The target was the putative phosphinothricin acetyltransferase YwnH from Alphaproteobacteria.

Target sequence: MRDDGPSTRIAPITLDDVEGFHAALDSVARERRFLASFEAPPLEAAQVFVEANLREGNPHFVAHEGGRIVGWCDIKRSGRPVHAHCGVMGMGVVADRRGAGIGRALLGATLAAARAAGLLRVDLDVRAANTPAIALYERMGFRHEGRKVAAYNVDGAFDDLLVMGLVWPEGAAG

Starting binder sequence: MVEYIEGNPAFPVGNGLYIVIDEDDDFLVWRYKDGEFENLSFPLSPEEDALKLYERLREKYRNE

Computed backbone of the complex, before any changes:
């Protein structure tokens, strides 16, 4: 019989999840390795962001595990009219739960919701040193679209920013 | 008077807070304190969401 690991549930975020989402984001940001910021915005900012995503129908999923949120993925539609068919993705998984397929499950659910909502393109930026994330994005259909050299400086360690995009056939086909 | 934060137009709104319009026409809330600027927000649209955040943060930081 197969051992049951921690039970992980991927679900759309609700307003009851804001504190858990904020805590997960803050823990990843404070690693100073993956995100552009070094700490989460204030809890009030997370509240407003989640309220906005729910109101606008922007896909925003969290991974629940034992009463804790251990990861998130969100796609916010562009505010600029010429980019209205595009969304920008953000995601993360807390350090102790990486490598267990949670990121793939979050991304899969969020991309499916974005496509169903009529988006044609999803954009993301990722640090060049984040090879596991890049590999995941490539497997999920993202393609490399650019490289901004030395775009990050974290404690004197420079890293490049990779620009990736996913375009669904509805957006790419004539 | 229009200021710029990281090349984006920035509008002071009191208590060291700024409403900033980014390259995607999304709105951000930033803070200036002790010689440094700090982004306090996710990208928000419409502007009303940034104003909601500003009002909540204004109360939080009114003694600063």
């Amino acid at each position: 019989m197969r051992d049951d690991g921690p039970s992980t549930r991927i679900a759309p975020i609700t307003l009851d999840d804001v504190e858990g989402f904020h805590a997960a984001l803050d823990s990843v940001a404070r690693e100073r390795r993956f995100l552009a910021s070094f700490e989460a915005p204030p809890l009030e900012a997370a509240q407003v962001f989640v309220e906005a995503n729910l109101r606008e129908g922007n896909p925003h999923f969290v991974a629940h595990e034992g009463g804790r949120i251990v990861g998130w993925c969100d796609i916010k539609r562009s505010g600029r009219p010429v980019h209205a068919h595009c969304g920008v993705m953000g995601m993360g998984v807390v350090a102790d739960r990486r490598g267990a397929g949670i990121g793939r499950a979050l991304l899969g659910a969020t991309l499916a919701a974005a496509r169903a909502a009529g988006l044609l393109r999803v954009d993301l930026d990722v640090r060049a040193a984040n090879t596991p994330a890049i590999a995941l994005y490539e497997r999920m259909g993202f393609r490399h679209e650019g490289r901004k050299v030395a775009a990050y400086n974290v404690d004197g360690a420079f890293d490049d920013l990779l620009v990736m995009g996913l375009v669904w056939p509805e957006g790419a086909a004539g | 008077m229009v200021e710029y934060i990281e090349g984006n137009p920035a509008f002071p709104v009191g208590n060291g807070l700024y409403i900033v319009i980014d390259e995607d026409d999304d709105f951000l809330v930033w803070r200036y304190k002790d010689g440094e600027f700090e982004n306090l927000s996710f990208p928000l649209s419409p502007e009303e969401d940034a104003l909601k955040l500003y009002e909540r943060l204004r109360e939080k930081y009114r003694n600063e």

All structures and binding effects were computed rather than measured, with a model's score for the interface deciding each comparison.

The first design changed serine 41 to alanine, phenylalanine 42 to isoleucine, leucine 44 to tyrosine and leucine 53 to glutamine. Ser41 had only grazed the target, but Phe42 had nestled among its Phe21, Leu25, Pro41, Ala45, Ala46 and Phe49. Binder Leu44 had rested on target Val48 and Phe49, and Leu53 on target Glu44, Ala45 and Val48. Predicted binding was far weaker, with no reliable placement of the binder. Disturbing so much nonpolar packing at once was the likely cause.

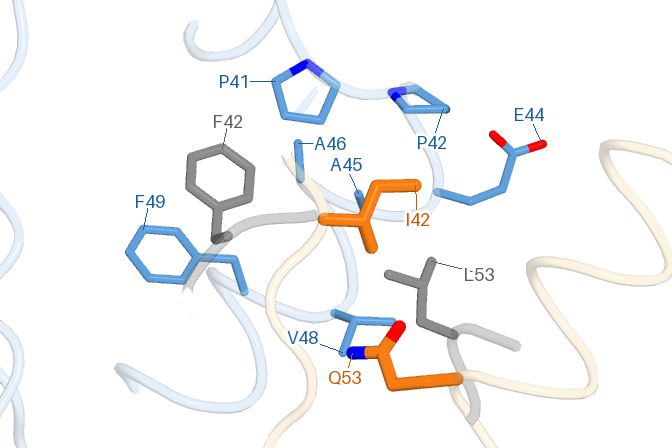
Phenylalanine 42 to isoleucine and leucine 53 to glutamine, overlaid on the earlier pose near target Pro41, Ala45, Val48 and Phe49, with old side chains gray, new ones orange and target residues blue. The close-ups each come from a single predicted structure, whose polar contacts are dashed; only those that persist from model to model count as bonds in the text.

The starting binder, still the current lead, next had aspartate 25 changed to glutamate and glutamate 38 to arginine. Asp25 had formed a salt bridge with target Arg80, while Glu38 had sat near the like-charged target Glu39. Predicted affinity was essentially unchanged. Glu25 merely leaned on Arg80 and Arg38 paired with Glu39, so one salt bridge may have offset the loss of another.

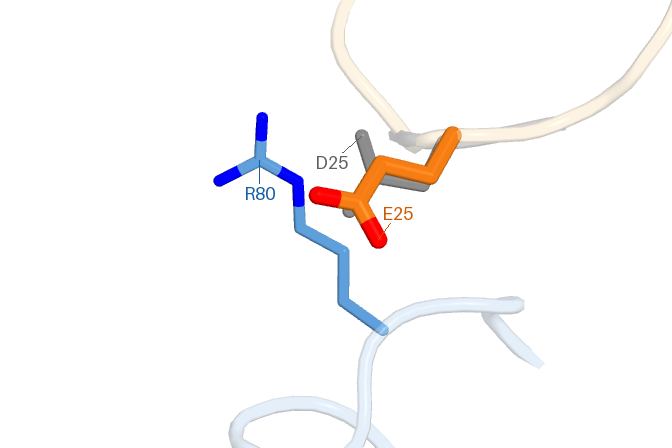
Aspartate 25 to glutamate, beside target Arg80.

Serine 45 to tyrosine replaced a loop residue that had hydrogen-bonded to target Lys76. The score rated this design level with the current lead. The ring lay against target Gly79, perhaps compensating for that bond and for another lost between binder Glu23 and target Arg80.

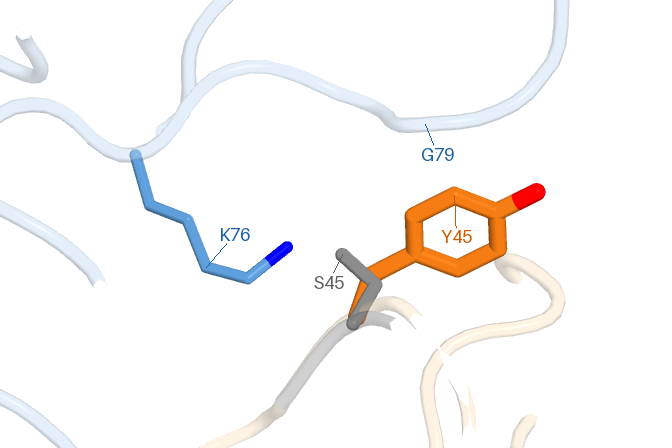
Serine 45 to tyrosine, with target Lys76 and Gly79.

Leucine 17 to phenylalanine altered a strand position with no lasting target contact. Predicted affinity increased, and this became the current lead. Phe17 made no steady contact either, so the interface offered no explanation, though the larger ring may have firmed up the binder's fold.

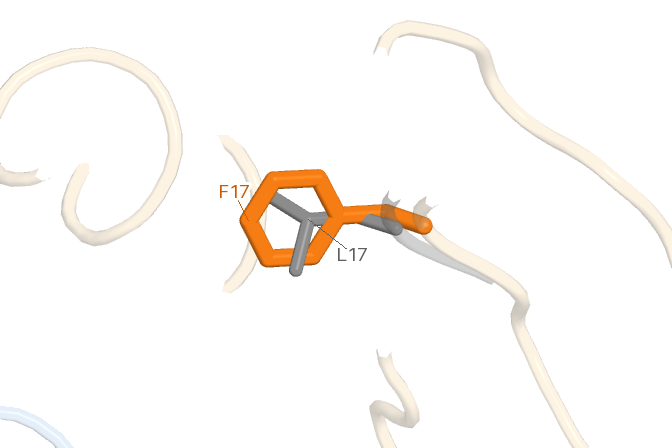
Leucine 17 to phenylalanine, with no target residue close enough to draw.

The next design combined aspartate 24 to isoleucine, aspartate 26 to tryptophan, leucine 53 to valine and arginine 56 to aspartate. Asp24 had brushed the target and Asp26 had paired with its Lys76. On the binder's helix, Leu53 and Arg56 had both touched target Val48, with Arg56 also bridging to target Glu51. The result was far inferior by the score and had no dependable pose. Removing salt bridges while placing an acid near target glutamates could account for that, although no mutation was isolated.

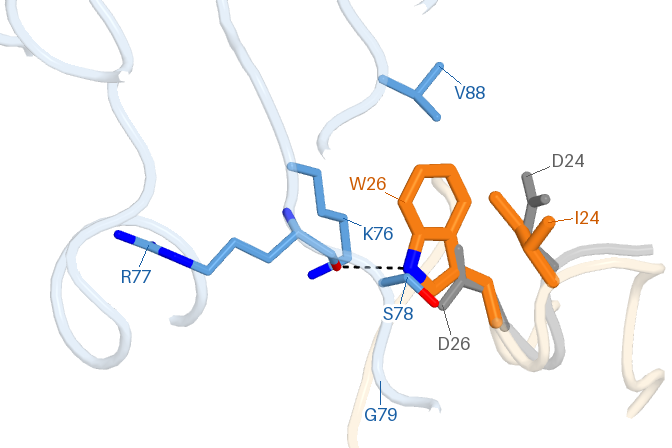
Aspartate 26 to tryptophan and aspartate 24 to isoleucine, near target Lys76, Arg77, Ser78, Gly79 and Val88.

Glutamate 23 to aspartate came with aspartate 49 to phenylalanine. Glu23 had only skimmed target Arg80, whereas Asp49 had held a salt bridge to target Arg55. Predicted affinity decreased sharply, and the model could not settle on a binding mode. Exchanging that charge pair for a bulky ring seemed the likelier culprit.

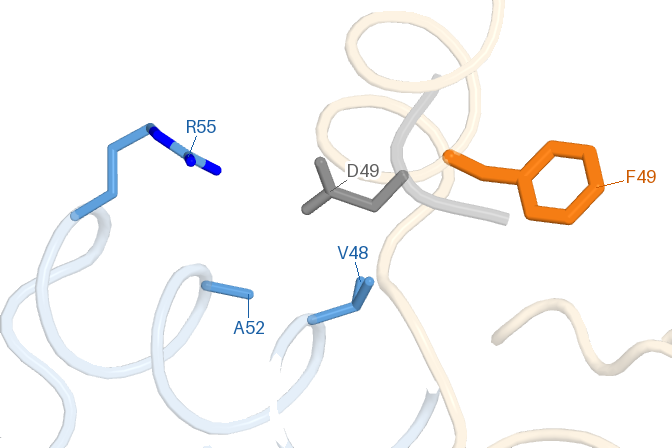
Aspartate 49 to phenylalanine, near target Val48, Ala52 and Arg55.

Phenylalanine 42 to tyrosine added a hydroxyl to the ring lodged between the target's Phe21, Leu25 and Phe49. Predicted binding was weaker. Tyr42 kept the same neighbors, suggesting that this nonpolar pocket either lacked room for the hydroxyl or could not repay the cost of stripping away its water.

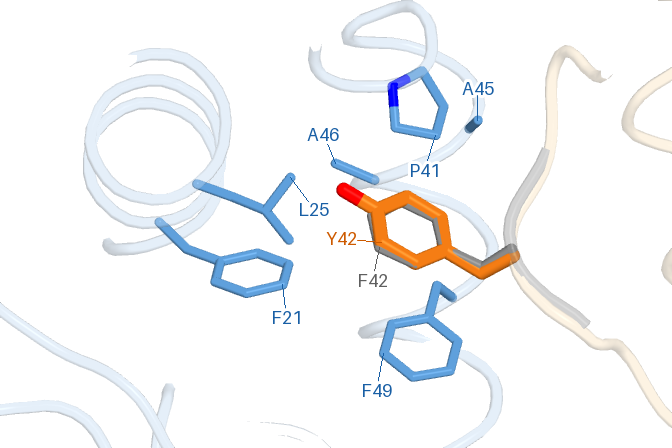
Phenylalanine 42 to tyrosine, among target Phe21, Leu25, Pro41, Ala45, Ala46 and Phe49.

Glutamate 3 to aspartate and arginine 58 to lysine involved residues that had not engaged the target. Predicted affinity held steady. Both kept their charge and stayed out of the interface, and a new hydrogen bond from binder Asp26 to the target's Gly79 backbone brought no evident benefit.

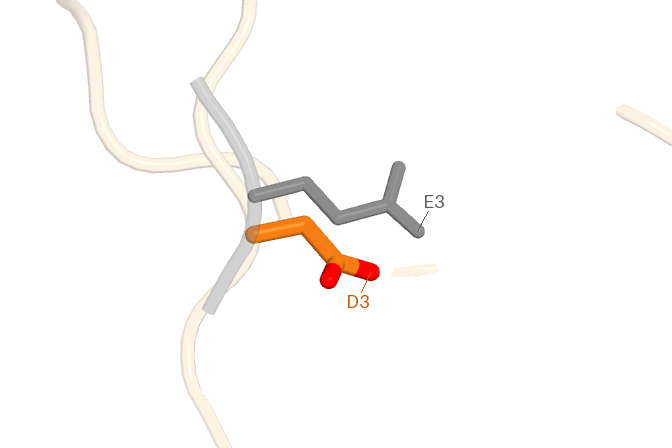
Glutamate 3 to aspartate, with no target residue within drawing range.

Another design changed glutamate 23 to valine and tyrosine 61 to phenylalanine, residues that had lightly touched target Arg80 and Pro42, respectively. It was inferior by the score. Neither replacement kept a steady contact, so these polar groups at the rim may have mattered more than their light touch implied.

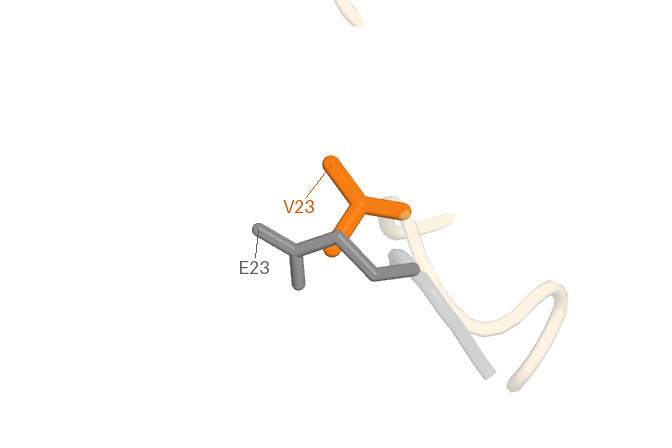
Glutamate 23 to valine, with no target residue near enough to show.

Glutamate 38 to aspartate, leucine 40 to isoleucine, serine 45 to alanine and leucine 57 to methionine were then made together. Glu38 had been near target Glu39, both leucines had packed against target Pro42, and Ser45 had bonded to target Lys76. Predicted binding was much weaker. Asp38 lost contact and Ala45 could not hydrogen-bond, while Ile40 and Met57 still met Pro42. Since tyrosine at 45 had been tolerated without the Lys76 bond, a poorer fit around Pro42 may have contributed, but the contacts did not explain so large a drop.

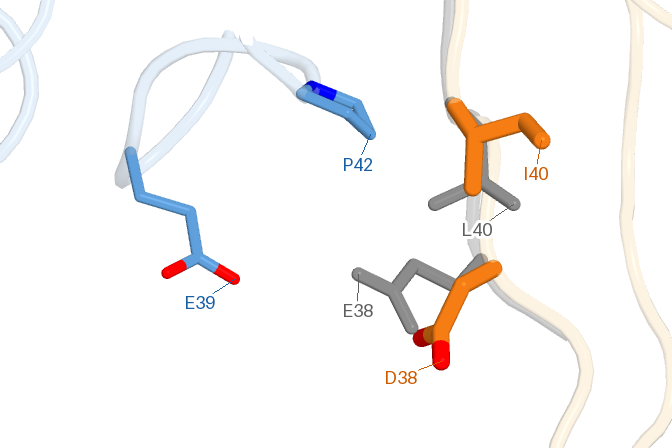
Leucine 40 to isoleucine and glutamate 38 to aspartate, with target Glu39 and Pro42.

Phenylalanine 11 to tyrosine modified a strand residue outside the interface. The score scarcely distinguished it from the current lead. Tyr11 stayed clear of the target, and the bond from binder Asp26 to target Gly79 reappeared, again without apparent gain.

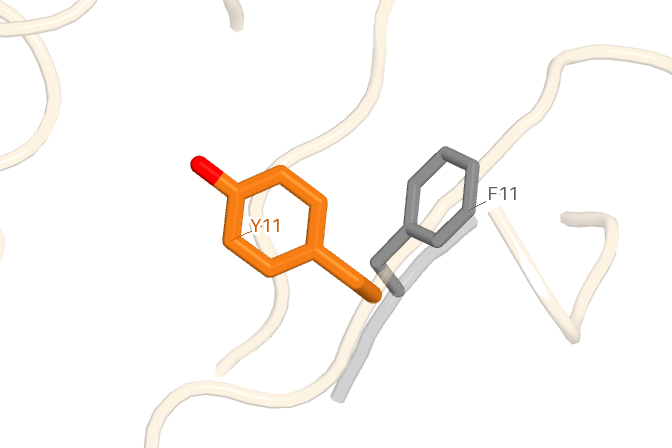
Phenylalanine 11 to tyrosine, with no target residue close enough to draw.

The following design carried glutamate 23 to lysine, leucine 40 to arginine, aspartate 49 to glutamate and arginine 56 to histidine. On the target, the original residues had grazed Arg80, packed on Pro42, and formed salt bridges with Arg55 and Glu51, respectively. Predicted affinity decreased steeply, leaving no trustworthy pose. A positive charge near Arg80, another in a nonpolar contact and altered reach at the salt bridges were all plausible causes.

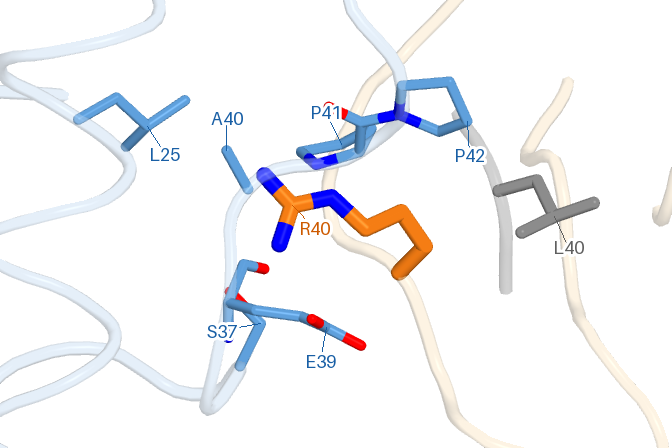
Leucine 40 to arginine, overlaid on the earlier pose near target Leu25, Glu39, Pro41 and Pro42.

Proline 46 to lysine was paired with arginine 58 to lysine. Pro46 had made glancing contact with target Arg55, and Arg58 had no steady partner. Predicted binding was stronger, making this the current lead. Lys46 only brushed target Arg55 and Glu56, but binder Ser45 gained a hydrogen bond to the target's Arg77 backbone and binder Lys52 settled against target Val48. Lys58 had appeared earlier without benefit, which hinted that removing the proline let the loop adjust, though that was never tested alone.

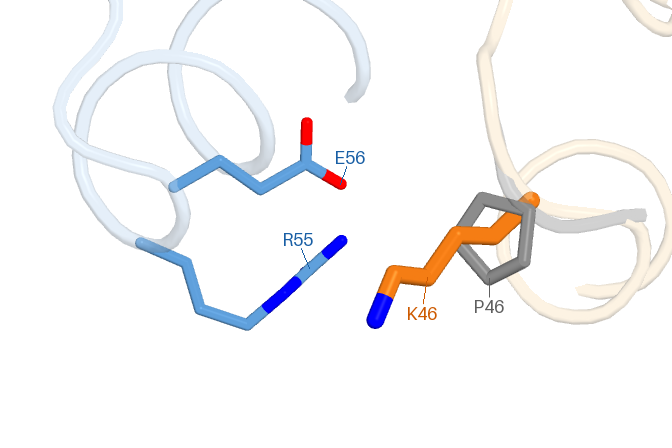
Proline 46 to lysine, beside target Arg55 and Glu56.

Onto that went phenylalanine 11 to tyrosine, tyrosine 32 to phenylalanine, glutamate 38 to lysine and lysine 52 to phenylalanine. The first two positions had no steady target contact. Glu38 had faced target Glu39, and Lys52 had touched target Val48 and paired with Glu51 while lying near the positive Arg55. This design was superior by the score and became the current lead. Lys38 bridged to Glu39, Phe52 lay on Val48, and binder Pro43 packed against target Lys76. Relief of like-charge repulsion may have outweighed the loss of the Glu51 salt bridges and the Arg77 hydrogen bond, but credit could not be assigned to one mutation.

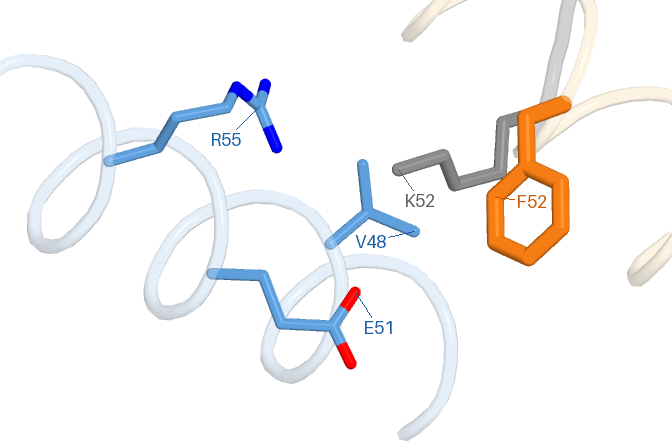
Lysine 52 to phenylalanine, with target Val48, Glu51 and Arg55.

Lysine 38 to tyrosine and proline 43 to glutamine replaced the partners of target Glu39 and Lys76, respectively. Predicted affinity stayed about the same. Gln43 still leaned on Lys76, while Tyr38 lost contact, suggesting that the Glu39 salt bridge was dispensable.

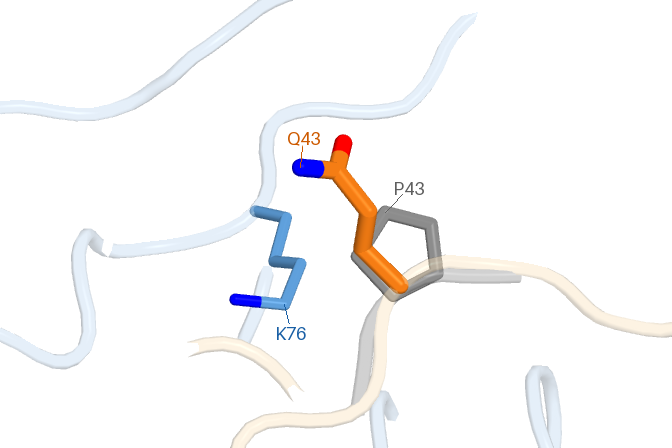
Proline 43 to glutamine, beside target Lys76.

Leucine 44 to isoleucine came with tyrosine 61 to methionine. Leu44 had packed against target Val48, and Tyr61 had skimmed target Pro42. Predicted binding was weaker, despite a new hydrogen bond from binder Ser45 to target Glu56. Ile44 only grazed Val48, perhaps because it branches closer to the backbone, and Met61 lost contact. Either could have been responsible.

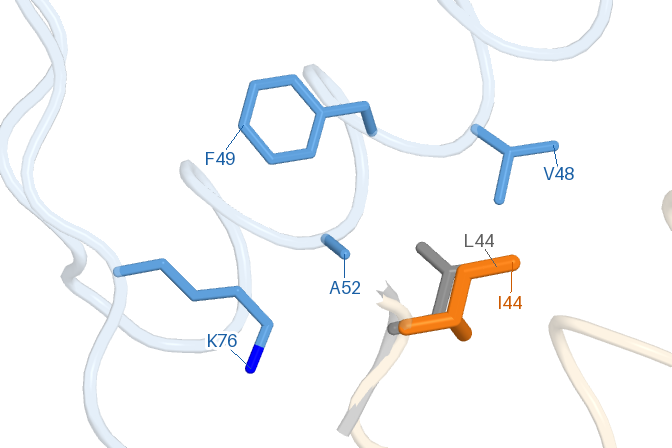
Leucine 44 to isoleucine, near target Val48, Phe49, Ala52 and Lys76.

The best design overall thus carried Tyr11, Phe17, Phe32, Lys38, Lys46, Phe52 and Lys58. It was far superior to the start by the score, with a confidently predicted interface.

Its sequence: MVEYIEGNPAYPVGNGFYIVIDEDDDFLVWRFKDGEFKNLSFPLSKEEDALFLYERLKEKYRNE

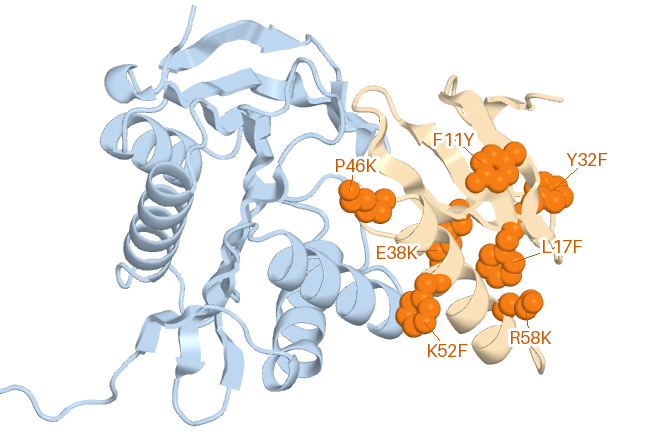
The whole final complex, with the target pale blue, the binder pale orange and side chains that differ from the start as orange spheres.

The predictions favored a nonpolar center ringed by matched charges. Binder Phe42 filled the pocket lined by target Phe21, Leu25 and Phe49, where even tyrosine was disfavored. Binder Leu40 and Leu57 covered target Pro42, while Leu44, Phe52 and Leu53 gathered around target Val48. At the edges, binder Asp25, Asp26 and Asp49 met target Arg80, Lys76 and Arg55, and binder Lys60 met target Glu44. Away from the interface, phenylalanine was preferred to leucine at binder position 17.

Binder positions 38, 43 and 45 accepted some variety, with a non-acidic residue at 38 probably suiting target Glu39. The changes to avoid appeared to be swapping the interface leucines for beta-branched or polar residues, losing Asp26 or Asp49, and replacing Glu23 or Tyr61, although each of those warnings came from mutations made in combination.